How can a small protein cover a surface that is partly greasy, partly charged and partly bare backbone? This site, on a putative pterin-4-alpha-carbinolamine dehydratase from Deinococci, sets a largely nonpolar helix face beside a strand edge and a loop bearing aspartate and histidines. Nonpolar groups benefit from burial, whereas polar groups need partners to replace the water they lose.

Target sequence: MVTRLNEGEIRNGLQGLPQWALVEGRIEKTFTFDTYAEGVAFAVKVALHAEKVDHHPDSLEIMWGKVKVAYVTHSAGGVTSLDLEAAAQIDALV

Starting minibinder, 91 residues: GSEEVLRLAKLLGEGKLEKFPNDPNTVILVMELPSSLPGGNPQLMRAYIDKSIDPKEVLEVMKEEVLKLADEEDKEEIRKIFKEAMERLDQ

Co-folded model of the target and the binder:
Amino acid sequence: MVTRLNEGEIRNGLQGLPQWALVEGRIEKTFTFDTYAEGVAFAVKVALHAEKVDHHPDSLEIMWGKVKVAYVTHSAGGVTSLDLEAAAQIDALV
Amino acid sequence: GSEEVLRLAKLLGEGKLEKFPNDPNTVILVMELPSSLPGGNPQLMRAYIDKSIDPKEVLEVMKEEVLKLADEEDKEEIRKIFKEAMERLDQ
């Protein structure tokens, strides 16, 4: 069981996570790729990681040359340390 | 391990095409997997596909990524999952 973080705690956690931002109650980052296919490949890696750790993005959107990843913990009603941890792990997949 | 890889393959192979309300020339391939934990986030993946992109090519890239991580004993099943998914896109 994990506890919802307040905004100050989230901002502090985001200091170590380049280009992740708090947007409408979720932490989000858009990753950029030269081709659509590279974005698809990245998104599959994210999805597999999420299956392994059993904590999934709230959304995982593949666009032309971009993949947007968003995290929030629904059972906690907000962003938690699991979401911040996941963000760091997703950054390591690039 | 290999159990997660096969589970992901099944999820990706069950994707459905939906219309994108903001652009009639774009479709969305939607893939959703319920969380295995009570109250956990479902996995929801959306691929926005315009006329320049063949949805089968999207599935092909996904298949290749999954196969890189799969145990040999699962690869035939994974190929079948994606073959059937691509055939559904022809419908």

All structures and binding effects here are inferred by computation rather than measured. Each trial mutates the template, meaning the best binder so far, and is compared with it. Mutations carry forward only when they yield a new template.

## Trial 1: Y48→L

How would you characterise the effect of Y48→L on binding?

Prediction: Strongly unfavourable; binding suffers badly. On binder strand 3, Y48 hydrogen-bonds to target Y36 and E61 and lies against E61 and M63. Leucine still touches target E61 and pairs with the backbone of I62 and M63, but loses the bonds to Y36 and E61 and the M63 packing. It probably lacks the reach and polar tip this spot suits.

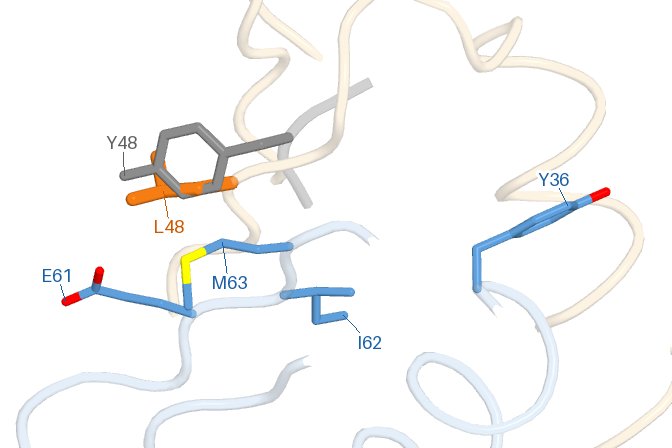
Y48→L beside target Y36, E61, I62 and M63, with the old side chain gray, the new one orange and target residues blue. These views use one predicted model apiece and draw its polar contacts as dashes; the text goes by what most predictions agree on, which may be fewer bonds.

## Trial 2: R7→A

If the R7→A variant were built, would it beat the template at binding?

Prediction: Probably not; they would be about even. R7, on binder helix 1, forms a salt bridge with target E51, which alanine only grazes. The bridge seems to add little, perhaps because water solvates both charges well.

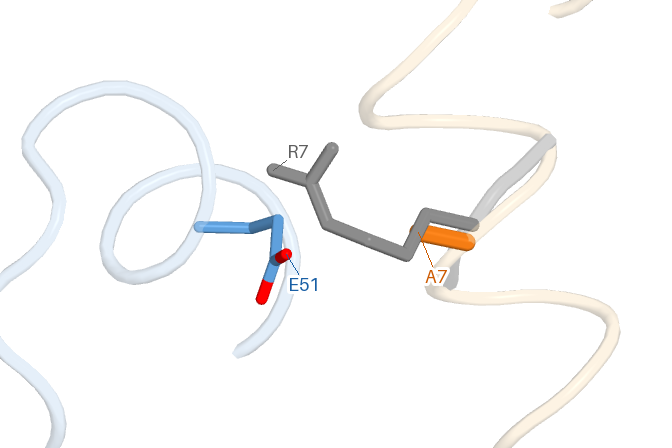
R7→A beside target E51.

## Trial 3: L33→R and Y48→P

What do L33→R and Y48→P together do to complex formation?

Prediction: It is heavily disfavoured. On binder strand 2, L33 only skims target E51, while arginine gains a salt bridge to D54 and a hydrogen bond to H56. Binder P48, however, loses the tyrosine's side-chain contacts and its backbone pairing with target I62. Proline has no amide hydrogen to donate, making it the likelier cause, though neither mutation is tested alone.

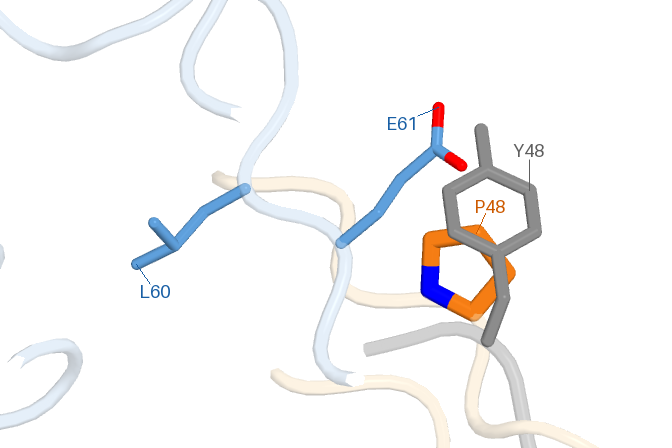
Y48→P near target L60 and E61, with the old binder laid onto the new pose.

## Trial 4: M62→D

What is the effect of M62→D on binding?

Prediction: Very unfavourable; binding is much weaker. M62, on binder helix 2, rests against target V40 and V44. The variant has no reliably modelled placement, so its contacts are unknown. Burying a short, charged side chain against valines is plausibly too costly.

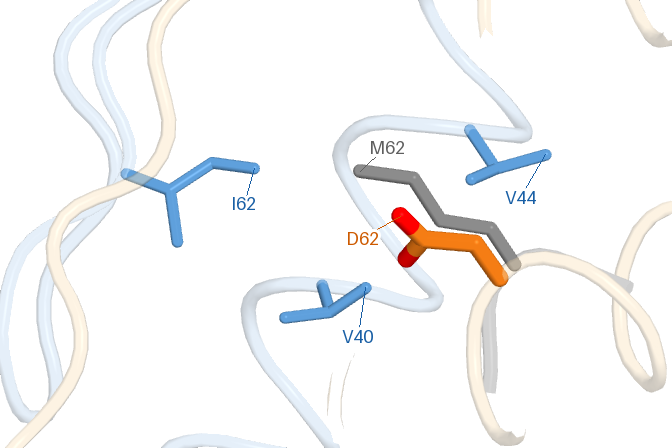
M62→D near target V40, V44 and I62, with the variant laid onto the earlier design's pose.

## Trial 5: Q43→I

Would a binder carrying Q43→I outdo the template?

Prediction: Probably not; expect a tie. Q43, on binder strand 3, leans on target H56. Isoleucine also reaches target A47, P57, S59 and L60, and the binder strand gains a backbone bond to D58 and a salt bridge to E61. These richer contacts do not explain the level outcome.

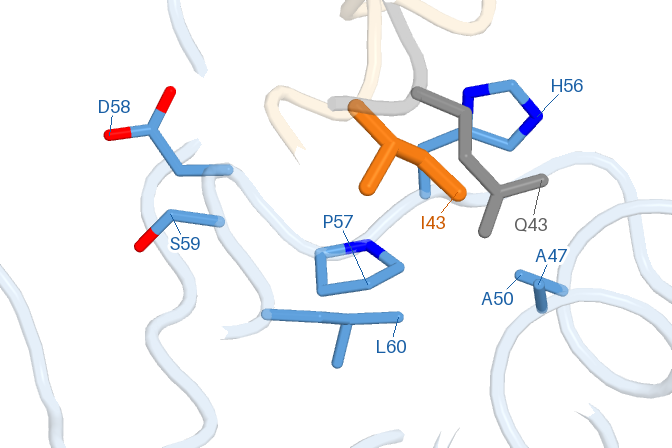
Q43→I among target A47, H56, P57, S59 and L60.

## Trial 6: L8→P

How does complex formation respond to L8→P?

Prediction: It is strongly disfavoured. L8, on binder helix 1, nestles against target A47 and L48. With proline, no dependable arrangement of the complex emerges. The mutation probably both removes nonpolar packing and distorts the helix.

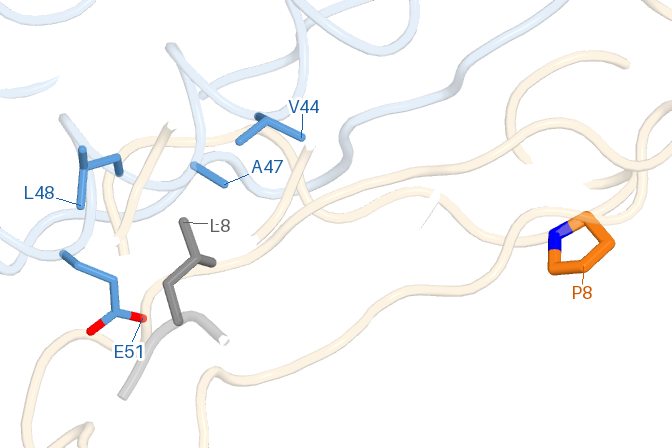
L8→P near target V44, A47, L48 and E51, with the variant laid onto the earlier design's pose.

## Trial 7: E65→V

How would you describe the effect of E65→V on binding?

Prediction: Neutral; binding is essentially unaltered. E65, on binder helix 2, lies against target A41 and V44. Valine keeps both and adds target K45. The carbon stem of glutamate may already supply what packing is useful here.

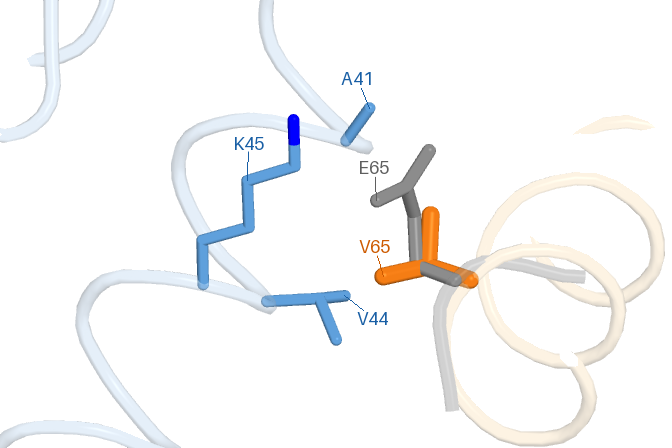
E65→V beside target A41, V44 and K45.

## Trial 8: R7→W and E65→M

Assuming a variant with R7→W and E65→M were built, would it bind better than the template?

Prediction: Probably not; it would fall short. Tryptophan trades the salt bridge with target E51 for packing against E51 and H56, while methionine keeps the glutamate's partners. Binder V5, L8 and V58 lose contact with target L48, A47 and V40, respectively. Since both positions tolerate a smaller residue, the bulky ring may be displacing the helices, but methionine could share the blame.

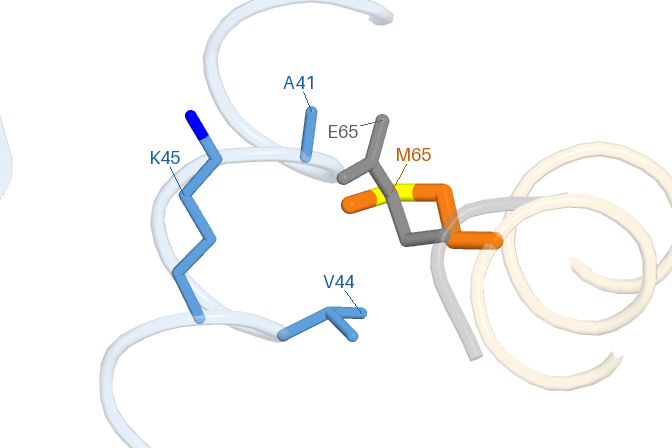
E65→M beside target A41, V44 and K45.

## Trial 9: Y48→A

What does Y48→A mean for complex formation?

Prediction: It is greatly disfavoured. Alanine preserves backbone pairing with target I62 but gives up the tyrosine's contacts with target Y36, E61 and M63. Together with the leucine result, this suggests that strand pairing is insufficient here and the tyrosine side chain itself matters.

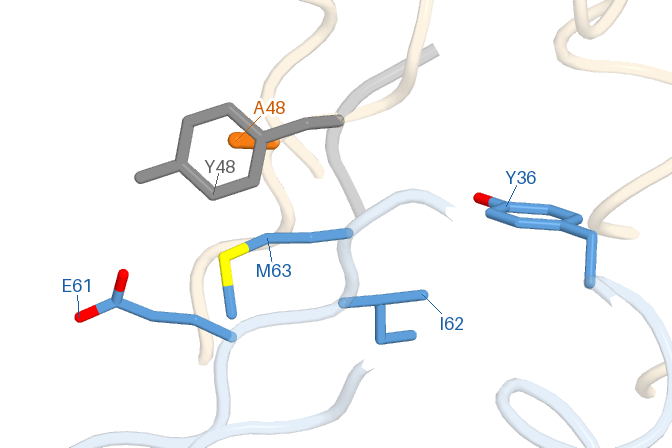
Y48→A beside target Y36, E61, I62 and M63.

## Trial 10: D50→P

How would you characterise the effect of D50→P on binding?

Prediction: Favourable; binding improves. D50, on binder strand 3, has no lasting contact with the target, and proline only brushes target Y36 and W64. So light a touch hardly explains the gain. Proline may stiffen the backbone in a useful shape, or removing a charge near aromatic rings may help. This variant becomes the template.

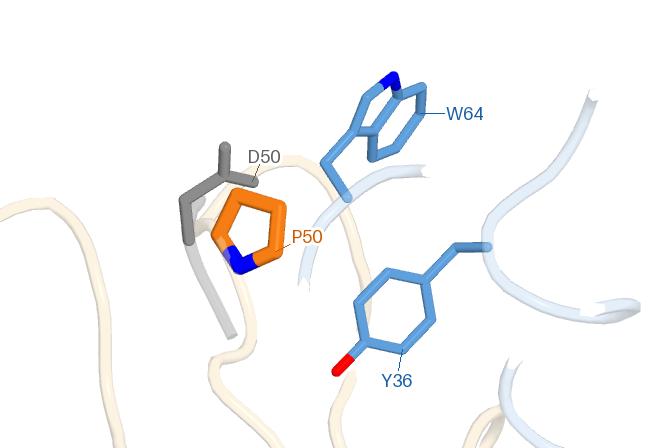
D50→P beside target Y36 and W64.

## Trial 11: R46→V and E65→V

Would a variant with R46→V and E65→V beat the template at binding?

Prediction: Probably not; they would be roughly level. At binder position 46, on strand 3, valine pairs with the backbone of target L60 and I62 just as arginine does, which may explain the tolerance. Binder V65 again adds target K45, while binder N41 loses its hold on target H56.

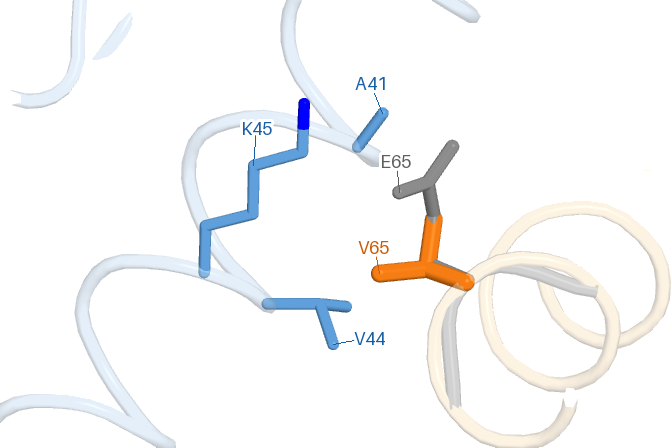
E65→V near target A41, V44 and K45.

## Trial 12: L44→V and L69→H

What do L44→V and L69→H together do to complex formation?

Prediction: It is favoured. On binder strand 3, the template's L44 only skims target D58, S59 and L60, whereas valine pairs with the L60 backbone. On binder helix 2, histidine sits against target L48 as leucine does. Binder E65 gains target K45, and binder N41 loses target H56. Valine's preference for strands may help, but the credit cannot be divided. Both mutations enter the template.

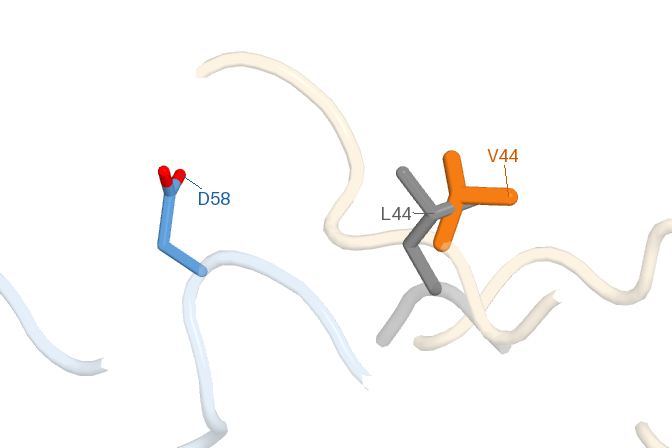
L44→V beside target D58.

## Trial 13: L11→V and A47→L

What is the joint effect of L11→V and A47→L on binding?

Prediction: Unfavourable; binding suffers. On binder helix 1, valine loses the leucine's faint contact with target E51. On strand 3, binder A47 touches target I62, and leucine reaches target V40 as well. The larger residue might crowd a snug space, but the contacts do not establish this, and either mutation could be responsible.

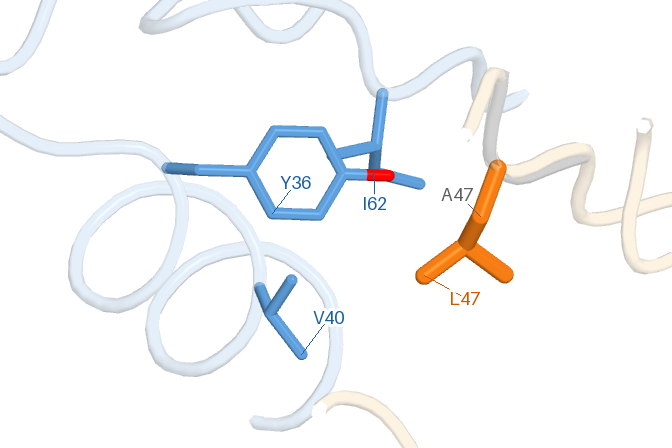
A47→L beside target Y36, V40 and I62.

## Trial 14: Q43→G

If the Q43→G variant were built, would it beat the template at binding?

Prediction: Most likely, yes. Glycine gives up most of the glutamine's packing against target H56 and P57, but binder loop residues S36, L37 and N41 gain backbone hydrogen bonds to target D54. Since isoleucine's extra packing brings no benefit, backbone freedom may matter more here, letting the loop settle. The template now includes G43.

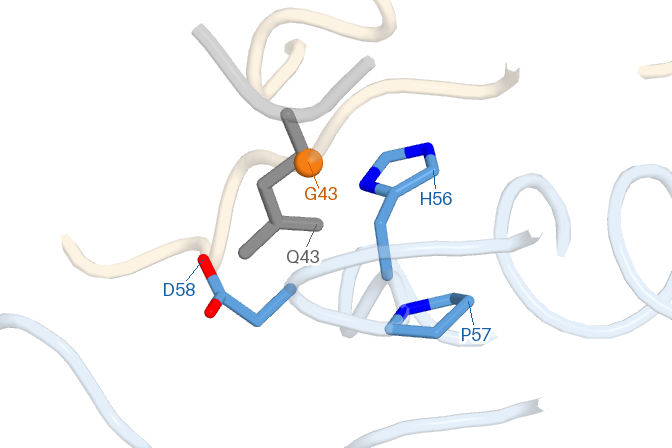
Q43→G beside target H56, P57 and D58.

## Trial 15: V44→K

How does complex formation respond to V44→K?

Prediction: It is largely unaffected. Lysine keeps the backbone hydrogen bonds that binder V44 makes with target D58 and L60. The position seems to work mainly through its backbone, so valine's branched shape is apparently not required.

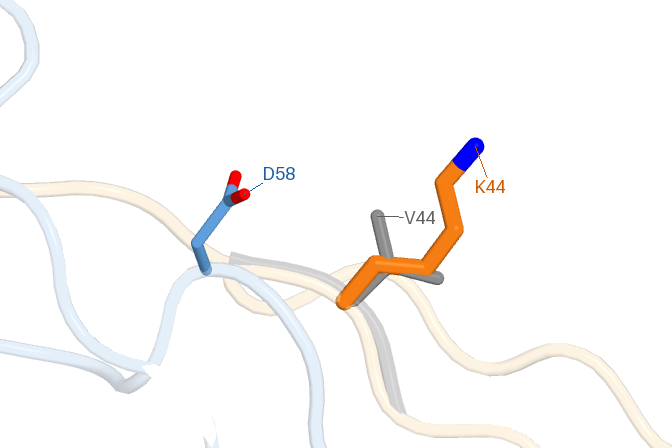
V44→K beside target D58.

## Trial 16: S35→I

How would you describe the effect of S35→I on binding?

Prediction: Neutral; binding stays about the same. Binder loop residue S35 has only glancing contact with target D54 and H56, and isoleucine merely brushes D54. Neighbouring binder S36 loses a hydrogen bond to target D54 at no evident cost. Position 35 is probably too peripheral for nonpolar bulk to help.

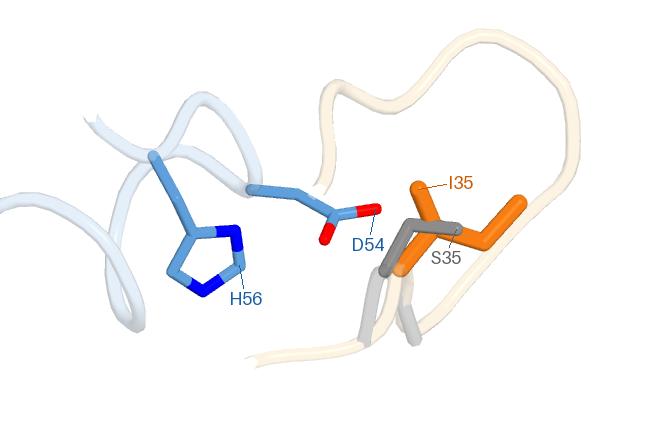
S35→I near target D54 and H56.

## Trial 17: S36→K

Would a binder carrying S36→K outdo the template?

Prediction: Probably not; they would be about even. In the binder loop, lysine loses serine's side-chain hydrogen bond to target D54 but keeps the backbone one. It also lies against D54 and bonds to the backbone of target E51, which may offset the loss.

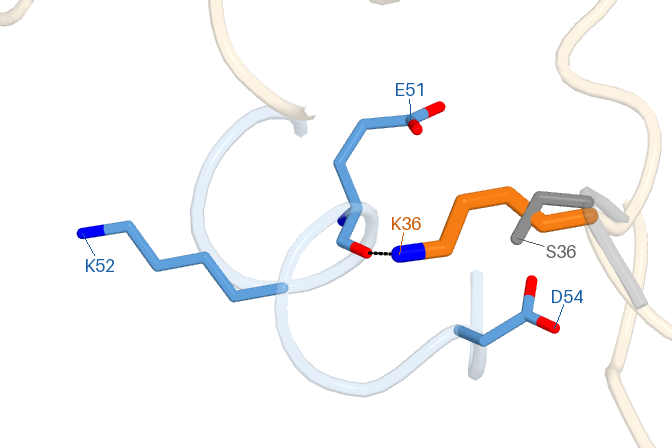
S36→K beside target E51, K52 and D54.

## Trial 18: L8→F and M45→S

What do L8→F and M45→S mean for complex formation?

Prediction: It is strongly disfavoured. On binder helix 1, phenylalanine retains target A47 and L48 but loses E51. On binder strand 3, M45 spans target A43 and L60, whereas serine reaches only L60. A small polar residue may leave this nonpolar space underfilled, and the rigid ring may fit poorly; the trial cannot separate the two.

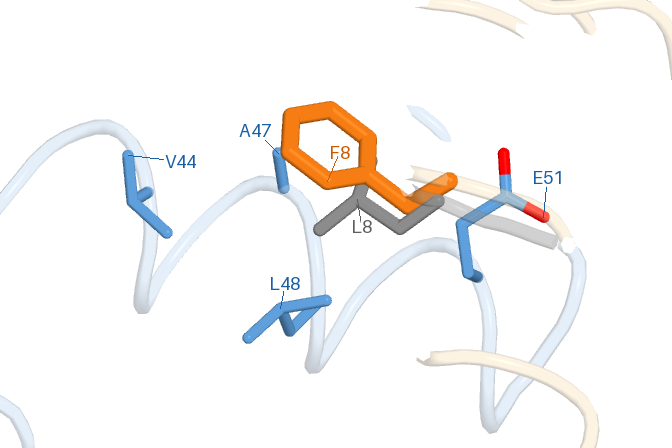
L8→F beside target V44, A47, L48 and E51.

## The resulting design

The best design overall is the template from trial 14, carrying Q43→G, L44→V, D50→P and L69→H. It is predicted to bind far better than the start, and its interface is modelled with confidence.

Final sequence: GSEEVLRLAKLLGEGKLEKFPNDPNTVILVMELPSSLPGGNPGVMRAYIPKSIDPKEVLEVMKEEVLKHADEEDKEEIRKIFKEAMERLDQ

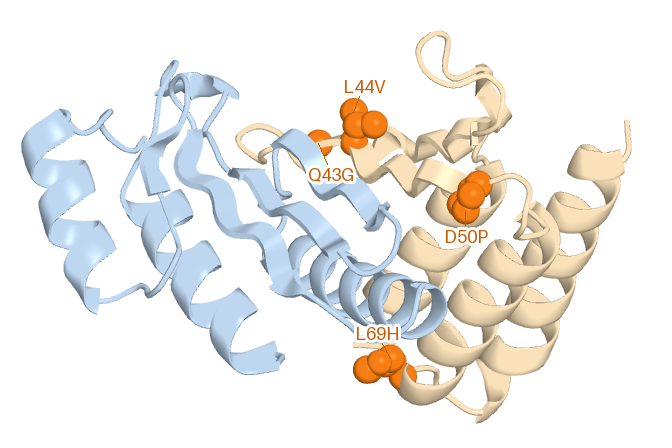
The whole final complex, with the target pale blue, the binder pale orange and side chains that differ from the start as orange spheres.

## What this target wants

The predictions favour a binder strand that pairs, through positions 44, 46 and 48, with the backbone of target D58, L60 and I62. Side chains can vary at binder 44 and 46, but 48 prefers tyrosine, which engages target E61 and M63. Glycine at binder 43 and proline at 50 are favoured on either side, probably for the backbone shapes they allow, along with a loop that offers backbone hydrogen bonds to target D54.

Against the target helix, the predictions favour fitted nonpolar side chains: binder L8 on target A47 and L48, binder M62 on target V40 and V44 and, less certainly, binder M45 on target A43 and the nearby strand's L60. Binder positions 7, 35, 36 and 65 each tolerate a substitution without gain.

They argue against replacing binder Y48, putting aspartate at 62 or placing proline at 8. Paired mutations also suggest, more tentatively, avoiding extra bulk at binder 7, 8 and 47, and a small polar residue at 45.